# Editing a minibinder against a DUF5018-related protein

The target was a DUF5018-related domain-containing protein from Bacteroidaceae.

Target sequence: MKKSILYLFLLLTSFTLGSCKMGLDDLPTFEEAELLNFWFEHREVVEKTAPDGSKYEQVVFTDLKEICSFKQLGESDGYVQCEVVVNTQASPKSLDMSNIVGKATISTAAYIQPIDGSPQLGGLGNFTAPTKYLVTSADQNNAKKYVINVVLK

Starting binder sequence: GVRIYAEDETESIYIVFDSGDVYVINKKGEYQPLLPEKFLQRLNYPFKLSSSKELIEKHKKVISKIIRYVLRKKGISDKEIEEIIKEVFNQ

A model of the two together, with the target as the first chain:
Amino acid sequence: MKKSILYLFLLLTSFTLGSCKMGLDDLPTFEEAELLNFWFEHREVVEKTAPDGSKYEQVVFTDLKEICSFKQLGESDGYVQCEVVVNTQASPKSLDMSNIVGKATISTAAYIQPIDGSPQLGGLGNFTAPTKYLVTSADQNNAKKYVINVVLK
Amino acid sequence: GVRIYAEDETESIYIVFDSGDVYVINKKGEYQPLLPEKFLQRLNYPFKLSSSKELIEKHKKVISKIIRYVLRKKGISDKEIEEIIKEVFNQ
Repeated sequence: MKKSILYLFLLLTSFTLGSCKMGLDDLPTFEEAELLNFWFEHREVVEKTAPDGSKYEQVVFTDLKEICSFKQLGESDGYVQCEVVVNTQASPKSLDMSNIVGKATISTAAYIQPIDGSPQLGGLGNFTAPTKYLVTSADQNNAKKYVINVVLK
Repeated sequence: GVRIYAEDETESIYIVFDSGDVYVINKKGEYQPLLPEKFLQRLNYPFKLSSSKELIEKHKKVISKIIRYVLRKKGISDKEIEEIIKEVFNQ
């Protein structure tokens, strides 16, 4: 009876001692490395006329998130195979997938980078062929590779 | 000042201070510092300024704790800190 209680206290103490390494400024960093969404933004340069008659150029952004559908299809060859379906019939713009901006939502505090020459996200890039990305968790202990396959409807 | 950004899909909050310090709060209310260059990467994606006061209210205590911690270290008075916190939540 006494020895069983002692083992219980030692077990509880050992568990709490392991947890005490995590102070406020030394909190564990997040471990998730997920790609949660992927979509496109159309960019175009429009010539405008100022009130004084002079010409200038304006970049116009059109977010296509609502006409894009992202899903993961499964893992193959060390990559999570992903599909982005773009409903071009619902697009307010004529799309050129060789010159479009890719955007993604990833796990909190994680980071994403292109691999194998894939386009940088947030800038104009070519998505006419499959593109590849590495998502790395904030704690850097987990990384996942993703292939983005675009399907136009 | 102090700026708060919400990312709805992850239910995450980013707190950005004028010093360049950044903190992130996840869906569970856990938080950590974030290197400024990693936050800048996420600025290449559309953040919504929180259209959901619900998300900010959900984490109000953690947000306030972080703001107090950071600003106290910079020598800002408790009275001034509380005014900043009120302003952040009354936007």

All structures and effects on binding described here were computed, not measured in an experiment.

## 1. Phe39 to Tyr

Changing Phe39 to Tyr, in the binder's first helix, gave a better predicted binder, which became the parent for the next trial. Neither ring made a lasting contact with the target. Elsewhere, binder Arg72 came to rest against target Met22, while binder Pro46 lost its contact with target Lys103. The added hydroxyl may have acted indirectly, but the contacts did not show how.

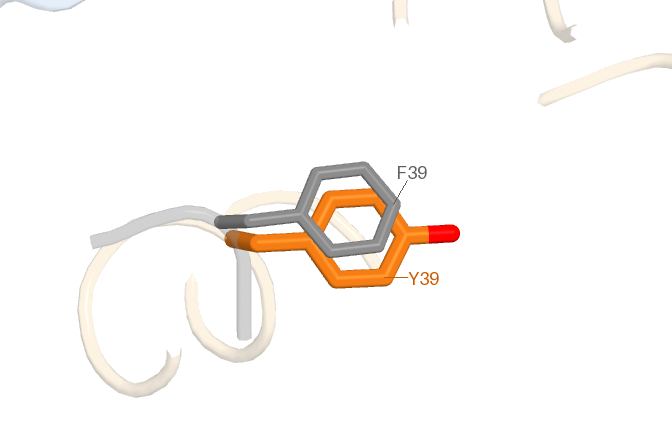
Phe39 to Tyr, with the old side chain in gray and the new in orange; target residues, blue in other close-ups, are too distant to appear. Here and below, any dashes link polar atoms that lie close in one sampled model; the text goes by what most predictions agree on, which may be fewer bonds.

## 2. Lys48 to Glu

The loop edit Lys48 to Glu made a poorer predicted binder and was dropped. Neither residue engaged the target steadily. However, binder Tyr31 lost its packing and hydrogen bond with target Asp25, and binder Arg42 lost its hydrogen bond to the backbone of target Ser107. Charges interact at a distance, so reversing one may have mattered even without direct contact.

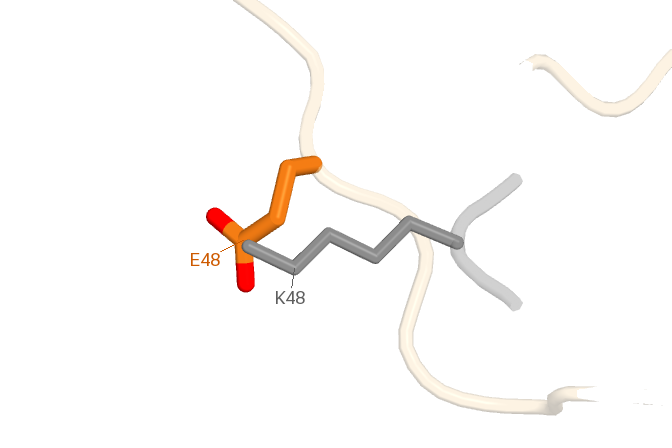
Lys48 to Glu, with the old binder laid onto the new pose and no target residue near enough to draw.

## 3. Tyr69 to Phe

Tyr69 to Phe, in the second helix, left predicted binding about the same and was not kept. Both rings lay against target Gly23 and Leu24, suggesting that this contact did not need the hydroxyl. Binder Ser12 and Gln41 gained packing against target Thr108 and Tyr111, respectively, while binder Arg72 left target Met22.

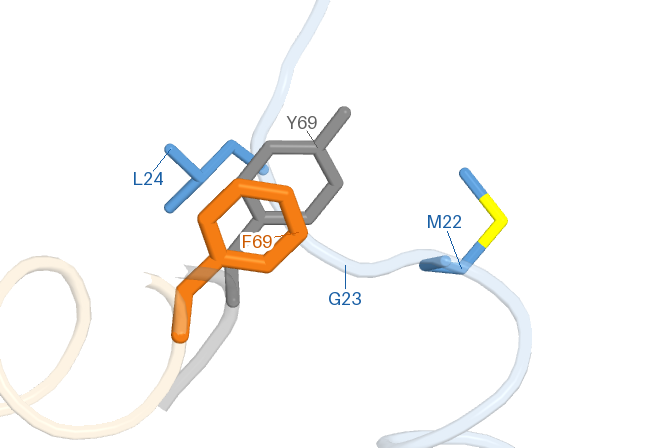
Tyr69 to Phe beside target Met22, Gly23 and Leu24.

## 4. Tyr45 to Ile and Pro46 to Gly

Together, Tyr45 to Ile and Pro46 to Gly produced a better predicted binder, and both were carried forward. At the end of the first helix, Tyr45 had only grazed target residues Lys103 through Ile106, and Ile112. Ile45 rested against target Leu121, and its backbone formed a hydrogen bond with the backbone of target Ala104. In the adjoining loop, Pro46 had brushed target Trp39, and Gly46 also lightly touched target Lys103 and Ala104.

Exchanging rigid proline for flexible glycine may have let the two backbones meet, although this trial alone could not divide the credit between the edits.

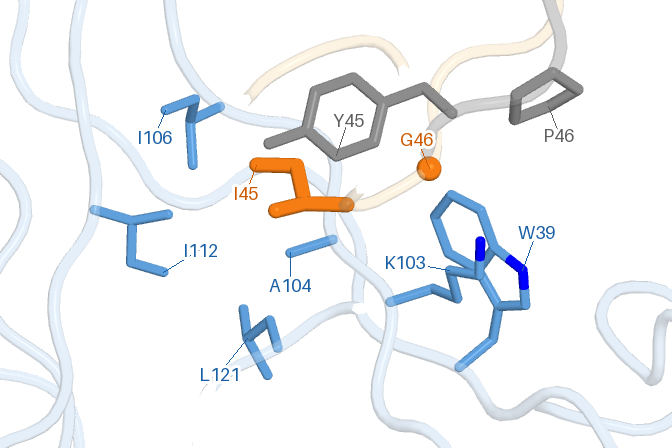
Tyr45 to Ile and Pro46 to Gly near target Trp39, Lys103, Ala104 and Leu121, with the old binder laid onto the new pose.

## 5. Asn26 to Leu and Gln32 to Ile

Combining Asn26 to Leu in the third strand with Gln32 to Ile in the fourth gave a far poorer predicted binder, and the parent was retained. Asn26 had lain against target Phe30 and Thr108, and Gln32 against target Pro28 and Phe30. The variant could not be placed reliably on the target. Branched hydrocarbons might seem suited to proline and phenylalanine neighbors, but they lack the shape and hydrogen bonding of the amides they replaced. Either edit, or both, could have been responsible.

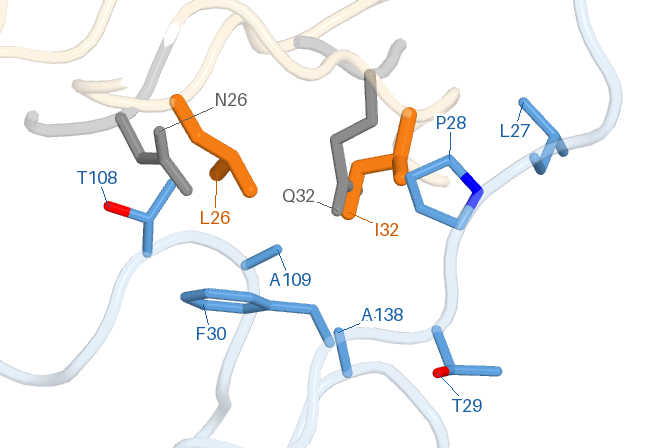
Asn26 to Leu and Gln32 to Ile, with target residues including Pro28, Thr29, Phe30 and Thr108.

## 6. Asn26 to His

With Asn26 to His, the design was a comparable predicted binder, and the parent stood. His26 stayed against target Phe30 and exchanged contact with target Thr108 for packing and a hydrogen bond with target Glu32. Binder Val24 also settled against Phe30, while binder Ser12 touched Thr108 without its former hydrogen bond. These gains and losses may have cancelled out.

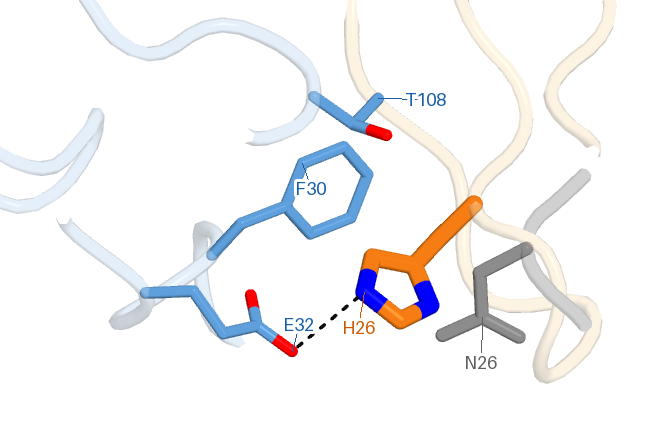
Asn26 to His among target Phe30, Glu32 and Thr108.

## 7. Leu34 to Ala and Arg42 to Phe

Leu34 to Ala, in a loop, and Arg42 to Phe, in the first helix, yielded a much poorer predicted binder. Neither was kept. The short Ala34 lost leucine's contact with target Ala109. Arg42 had donated hydrogen bonds to the backbone of target Ile106 and Ser107, whereas Phe42 only skimmed target Ile106 and Tyr111.

The binder also shifted. Its Ser12, Tyr14 and Val24 gained contacts around target Thr108 and Ala109, but its Lys38, Gln41 and Ile45 lost their interactions with target Tyr111, Ile112 and Ala104, respectively. The lost leucine packing, the new bulky ring, or both may have dislodged the helix.

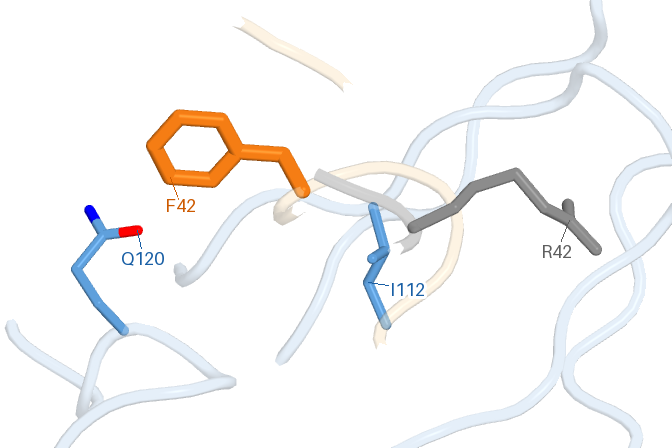
Arg42 to Phe with target Ile112 and Gln120, the old binder laid onto the new pose.

## 8. Arg42 to Val

Arg42 to Val made neither a better nor a poorer predicted binder and was not adopted. Valine gave up the hydrogen bonds to the backbone of target Ile106 and Ser107 and found no steady contact in their place. Those bonds therefore seemed dispensable, and their loss alone was unlikely to explain trial 7.

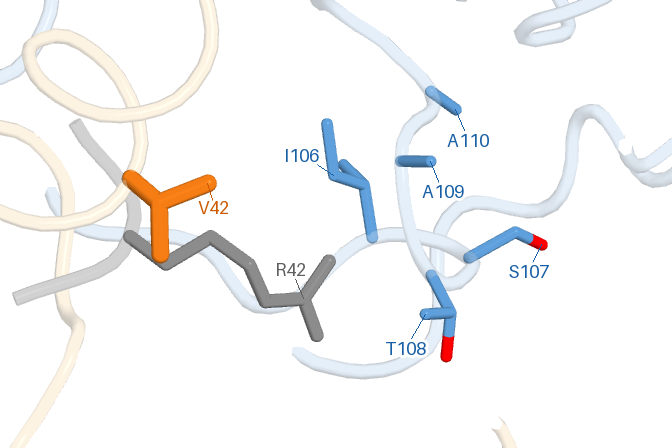
Arg42 to Val beside the target stretch from Ile106 to Ala110.

## 9. Ser12 to Leu

The second-strand edit Ser12 to Leu resulted in a far poorer predicted binder and was discarded. Serine had formed a hydrogen bond with target Thr108, and with leucine no dependable bound arrangement emerged. Leucine both removes the hydroxyl and adds bulk. Since trial 6 had lost the same hydrogen bond without an overall penalty, crowding against the target loop plausibly contributed.

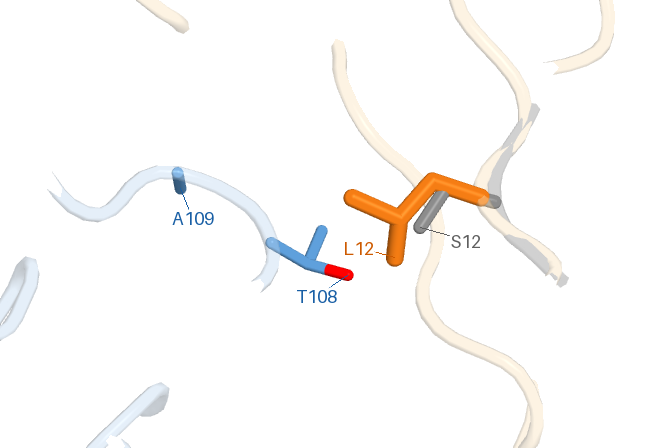
Ser12 to Leu near target Thr108 and Ala109, with the variant laid onto the parent's pose.

## 10. Ile45 to Tyr

Reverting Ile45 to Tyr gave a roughly equivalent predicted binder, so isoleucine stayed. Tyr45 preserved the backbone hydrogen bond with target Ala104 and the contact with target Leu121, and also lay against target Ile106 and Ile112. Binder Gln41 lost its hydrogen bond to the Ile112 backbone.

This variant differed from the parent going into trial 4 only by Pro46 to Gly. That earlier gain therefore probably came mainly from the edit at position 46.

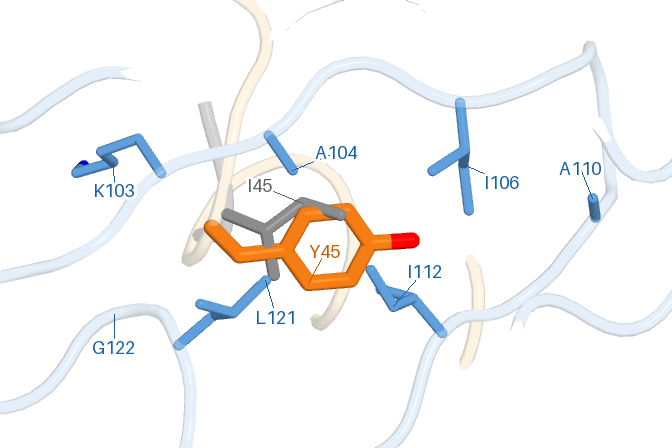
Ile45 to Tyr, with target residues including Ala104, Ile106, Ile112 and Leu121.

## 11. Asn26 to Gln

Lengthening Asn26 to Gln made a poorer predicted binder, and asparagine remained. Both residues lay against target Phe30 and Thr108, so the contacts did not explain the decline. The extra methylene may have positioned the amide less well. Size alone seemed an insufficient reason, because histidine had been tolerated.

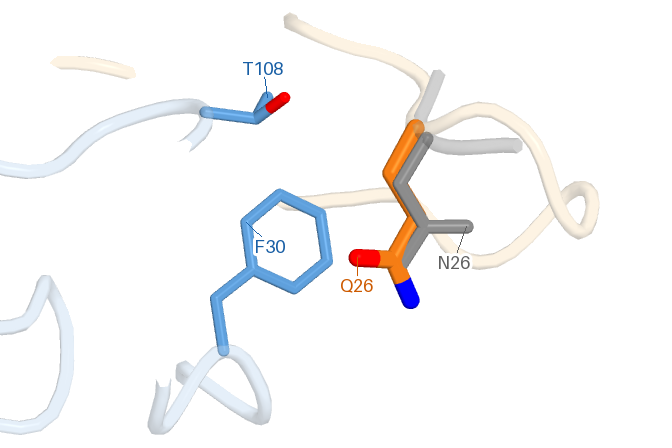
Asn26 to Gln next to target Phe30 and Thr108.

## 12. Glu9 to Gln

After the loop edit Glu9 to Gln, predicted binding was essentially unchanged, and the parent was kept. Glutamate had formed a salt bridge with target Lys65 and hydrogen bonds with target Asn37 and Thr105, also packing against the latter. Neutral glutamine retained only the Thr105 interactions. The salt bridge apparently added little, perhaps because pairing charges requires both to shed some water.

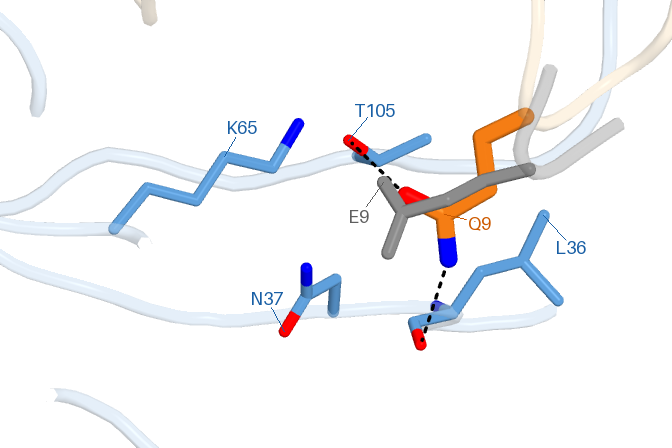
Glu9 to Gln among target Leu36, Asn37, Lys65 and Thr105.

## 13. Val24 to Gln

Val24 to Gln, in the third strand, turned the design into a far poorer predicted binder and was rejected. Valine had made only glancing contact with target Phe30, Thr108 and Ala109, yet with glutamine the binder's placement became uncertain. A longer, polar side chain may have found neither room nor hydrogen-bond partners there. Light contact did not mean that a position was free to change.

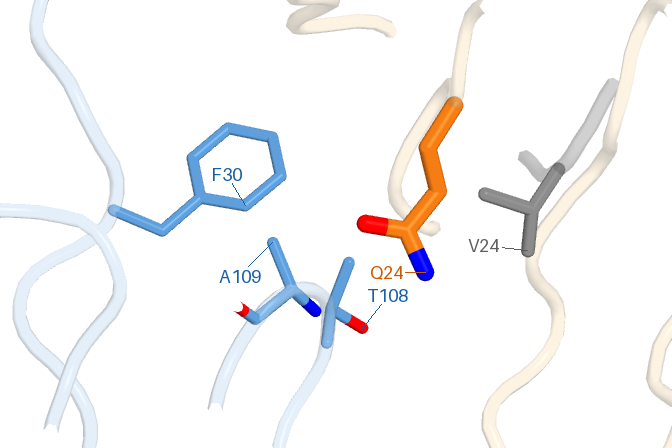
Val24 to Gln near target Phe30, Thr108 and Ala109.

## 14. Phe47 to Pro

Phe47 to Pro, in the loop after the first helix, gave a better predicted binder that became the new parent. Phenylalanine had had no steady partner on the target, whereas proline nestled against target Trp39 and Thr105. Proline rings often sit well against aromatic side chains, and the restricted backbone may also have steadied the loop. The gain came despite the loss of binder Arg42's hydrogen bond to the backbone of target Ser107.

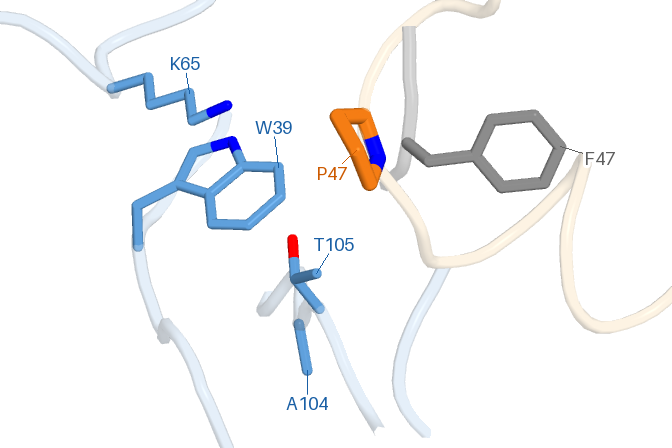
Phe47 to Pro with target Trp39, Lys65, Ala104 and Thr105.

## 15. Glu9 to Arg

The charge reversal Glu9 to Arg produced a similar predicted binder and was not carried forward. Arginine lost glutamate's polar links to target Asn37, Lys65 and Thr105 but still leaned on Thr105. It also packed against target Leu36 and hydrogen-bonded to that residue's backbone, while binder Tyr31 gained contacts with target Leu24 and Asp25. These additions may have compensated. As with glutamine, a negative charge appeared unnecessary.

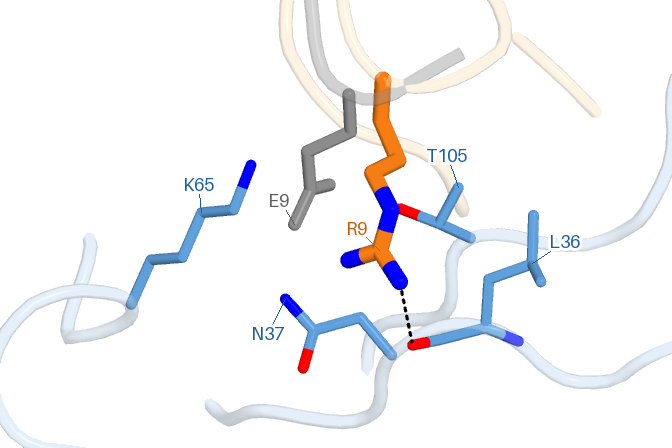
Glu9 to Arg among target Leu36, Asn37, Lys65 and Thr105.

## 16. Asn26 to Tyr

With Asn26 to Tyr, the design was a much poorer predicted binder, so the edit was dropped. Tyrosine still touched target Phe30 and Thr108, but the binder moved and its Ser12 lost the hydrogen bond to Thr108. This ring, longer than histidine's, may have fitted only by displacing the binder.

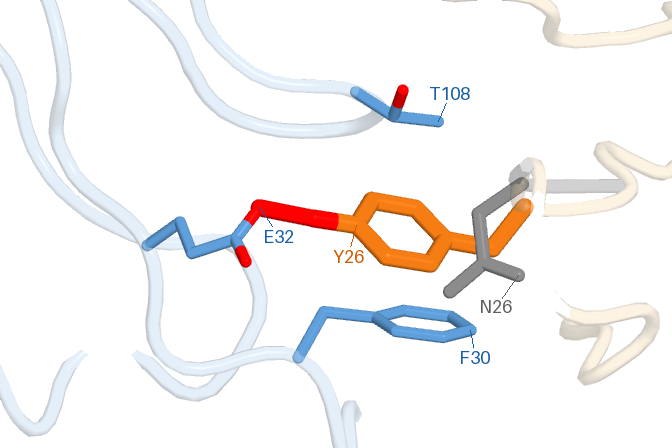
Asn26 to Tyr beside target Phe30, Glu32 and Thr108.

## 17. Pro47 to Ile

Changing Pro47 to Ile made a poorer predicted binder, and proline was retained. Isoleucine lost the packing against target Trp39 and Thr105. Binder Arg42 gained hydrogen bonds to the backbone of target Ser107 and Ala110, and binder Lys48 formed a salt bridge with target Asp63, but these did not make up the difference. Since phenylalanine had also missed this patch, proline's shape probably mattered more than hydrophobicity alone.

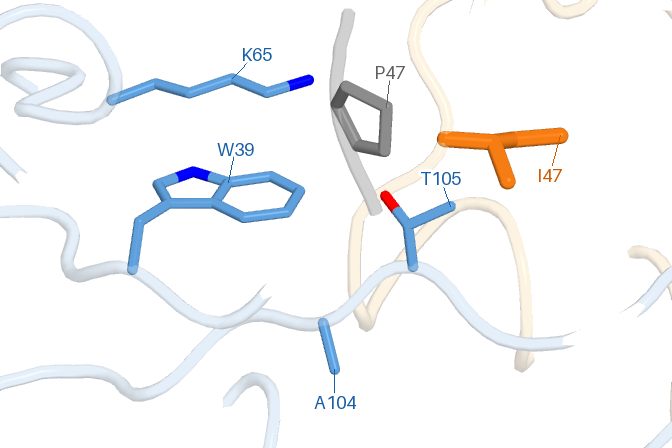
Pro47 to Ile with target Trp39, Lys65, Ala104 and Thr105.

## The final design and what the predictions favored

The best design came from trial 14 and carried Phe39 to Tyr, Tyr45 to Ile, Pro46 to Gly and Phe47 to Pro. It was a far better predicted binder than the starting design, with a confidently modelled interface.

Final binder sequence: GVRIYAEDETESIYIVFDSGDVYVINKKGEYQPLLPEKYLQRLNIGPKLSSSKELIEKHKKVISKIIRYVLRKKGISDKEIEEIIKEVFNQ

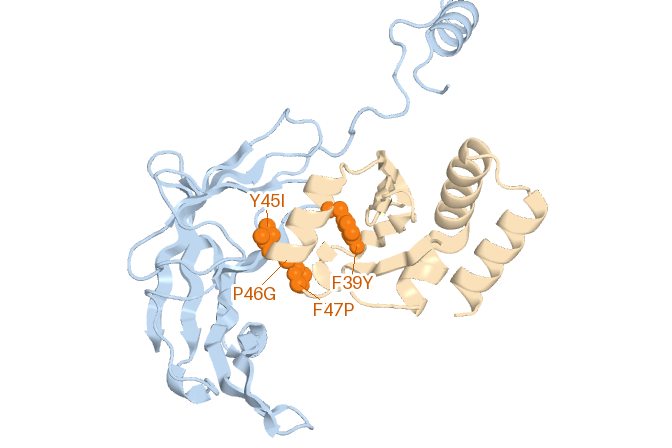
The final complex, with the target in pale blue, the binder in pale orange and side chains that differ from the start as orange spheres.

Around the end of the binder's first helix, the predictions favored Gly46 followed by Pro47, with the proline against target Trp39 and Thr105. Position 45 accepted either isoleucine or tyrosine against target Leu121 while its backbone bonded to target Ala104. Away from direct contact, tyrosine was preferred to phenylalanine at binder position 39, and lysine to glutamate at 48.

Facing target Phe30, Thr108 and Ala109, the predictions favored compact binder residues: a small polar serine at 12, valine at 24, and asparagine or histidine at 26. The substitutions to avoid were leucine at 12, glutamine at 24, and glutamine or tyrosine at 26.

Binder Gln32, against target Pro28 and Phe30, and binder Leu34, against target Ala109, seemed worth preserving, although each was changed only in an unfavorable pair of edits. Binder Pro33, Lys38, Gln41 and Asn44 also lined the final interface but were never varied. By contrast, binder Glu9 could become glutamine or arginine, and Arg42 could become valine, with little predicted effect. Overall, the predictions favored close fit and a suitable backbone shape over additional salt bridges or side-chain hydrogen bonds.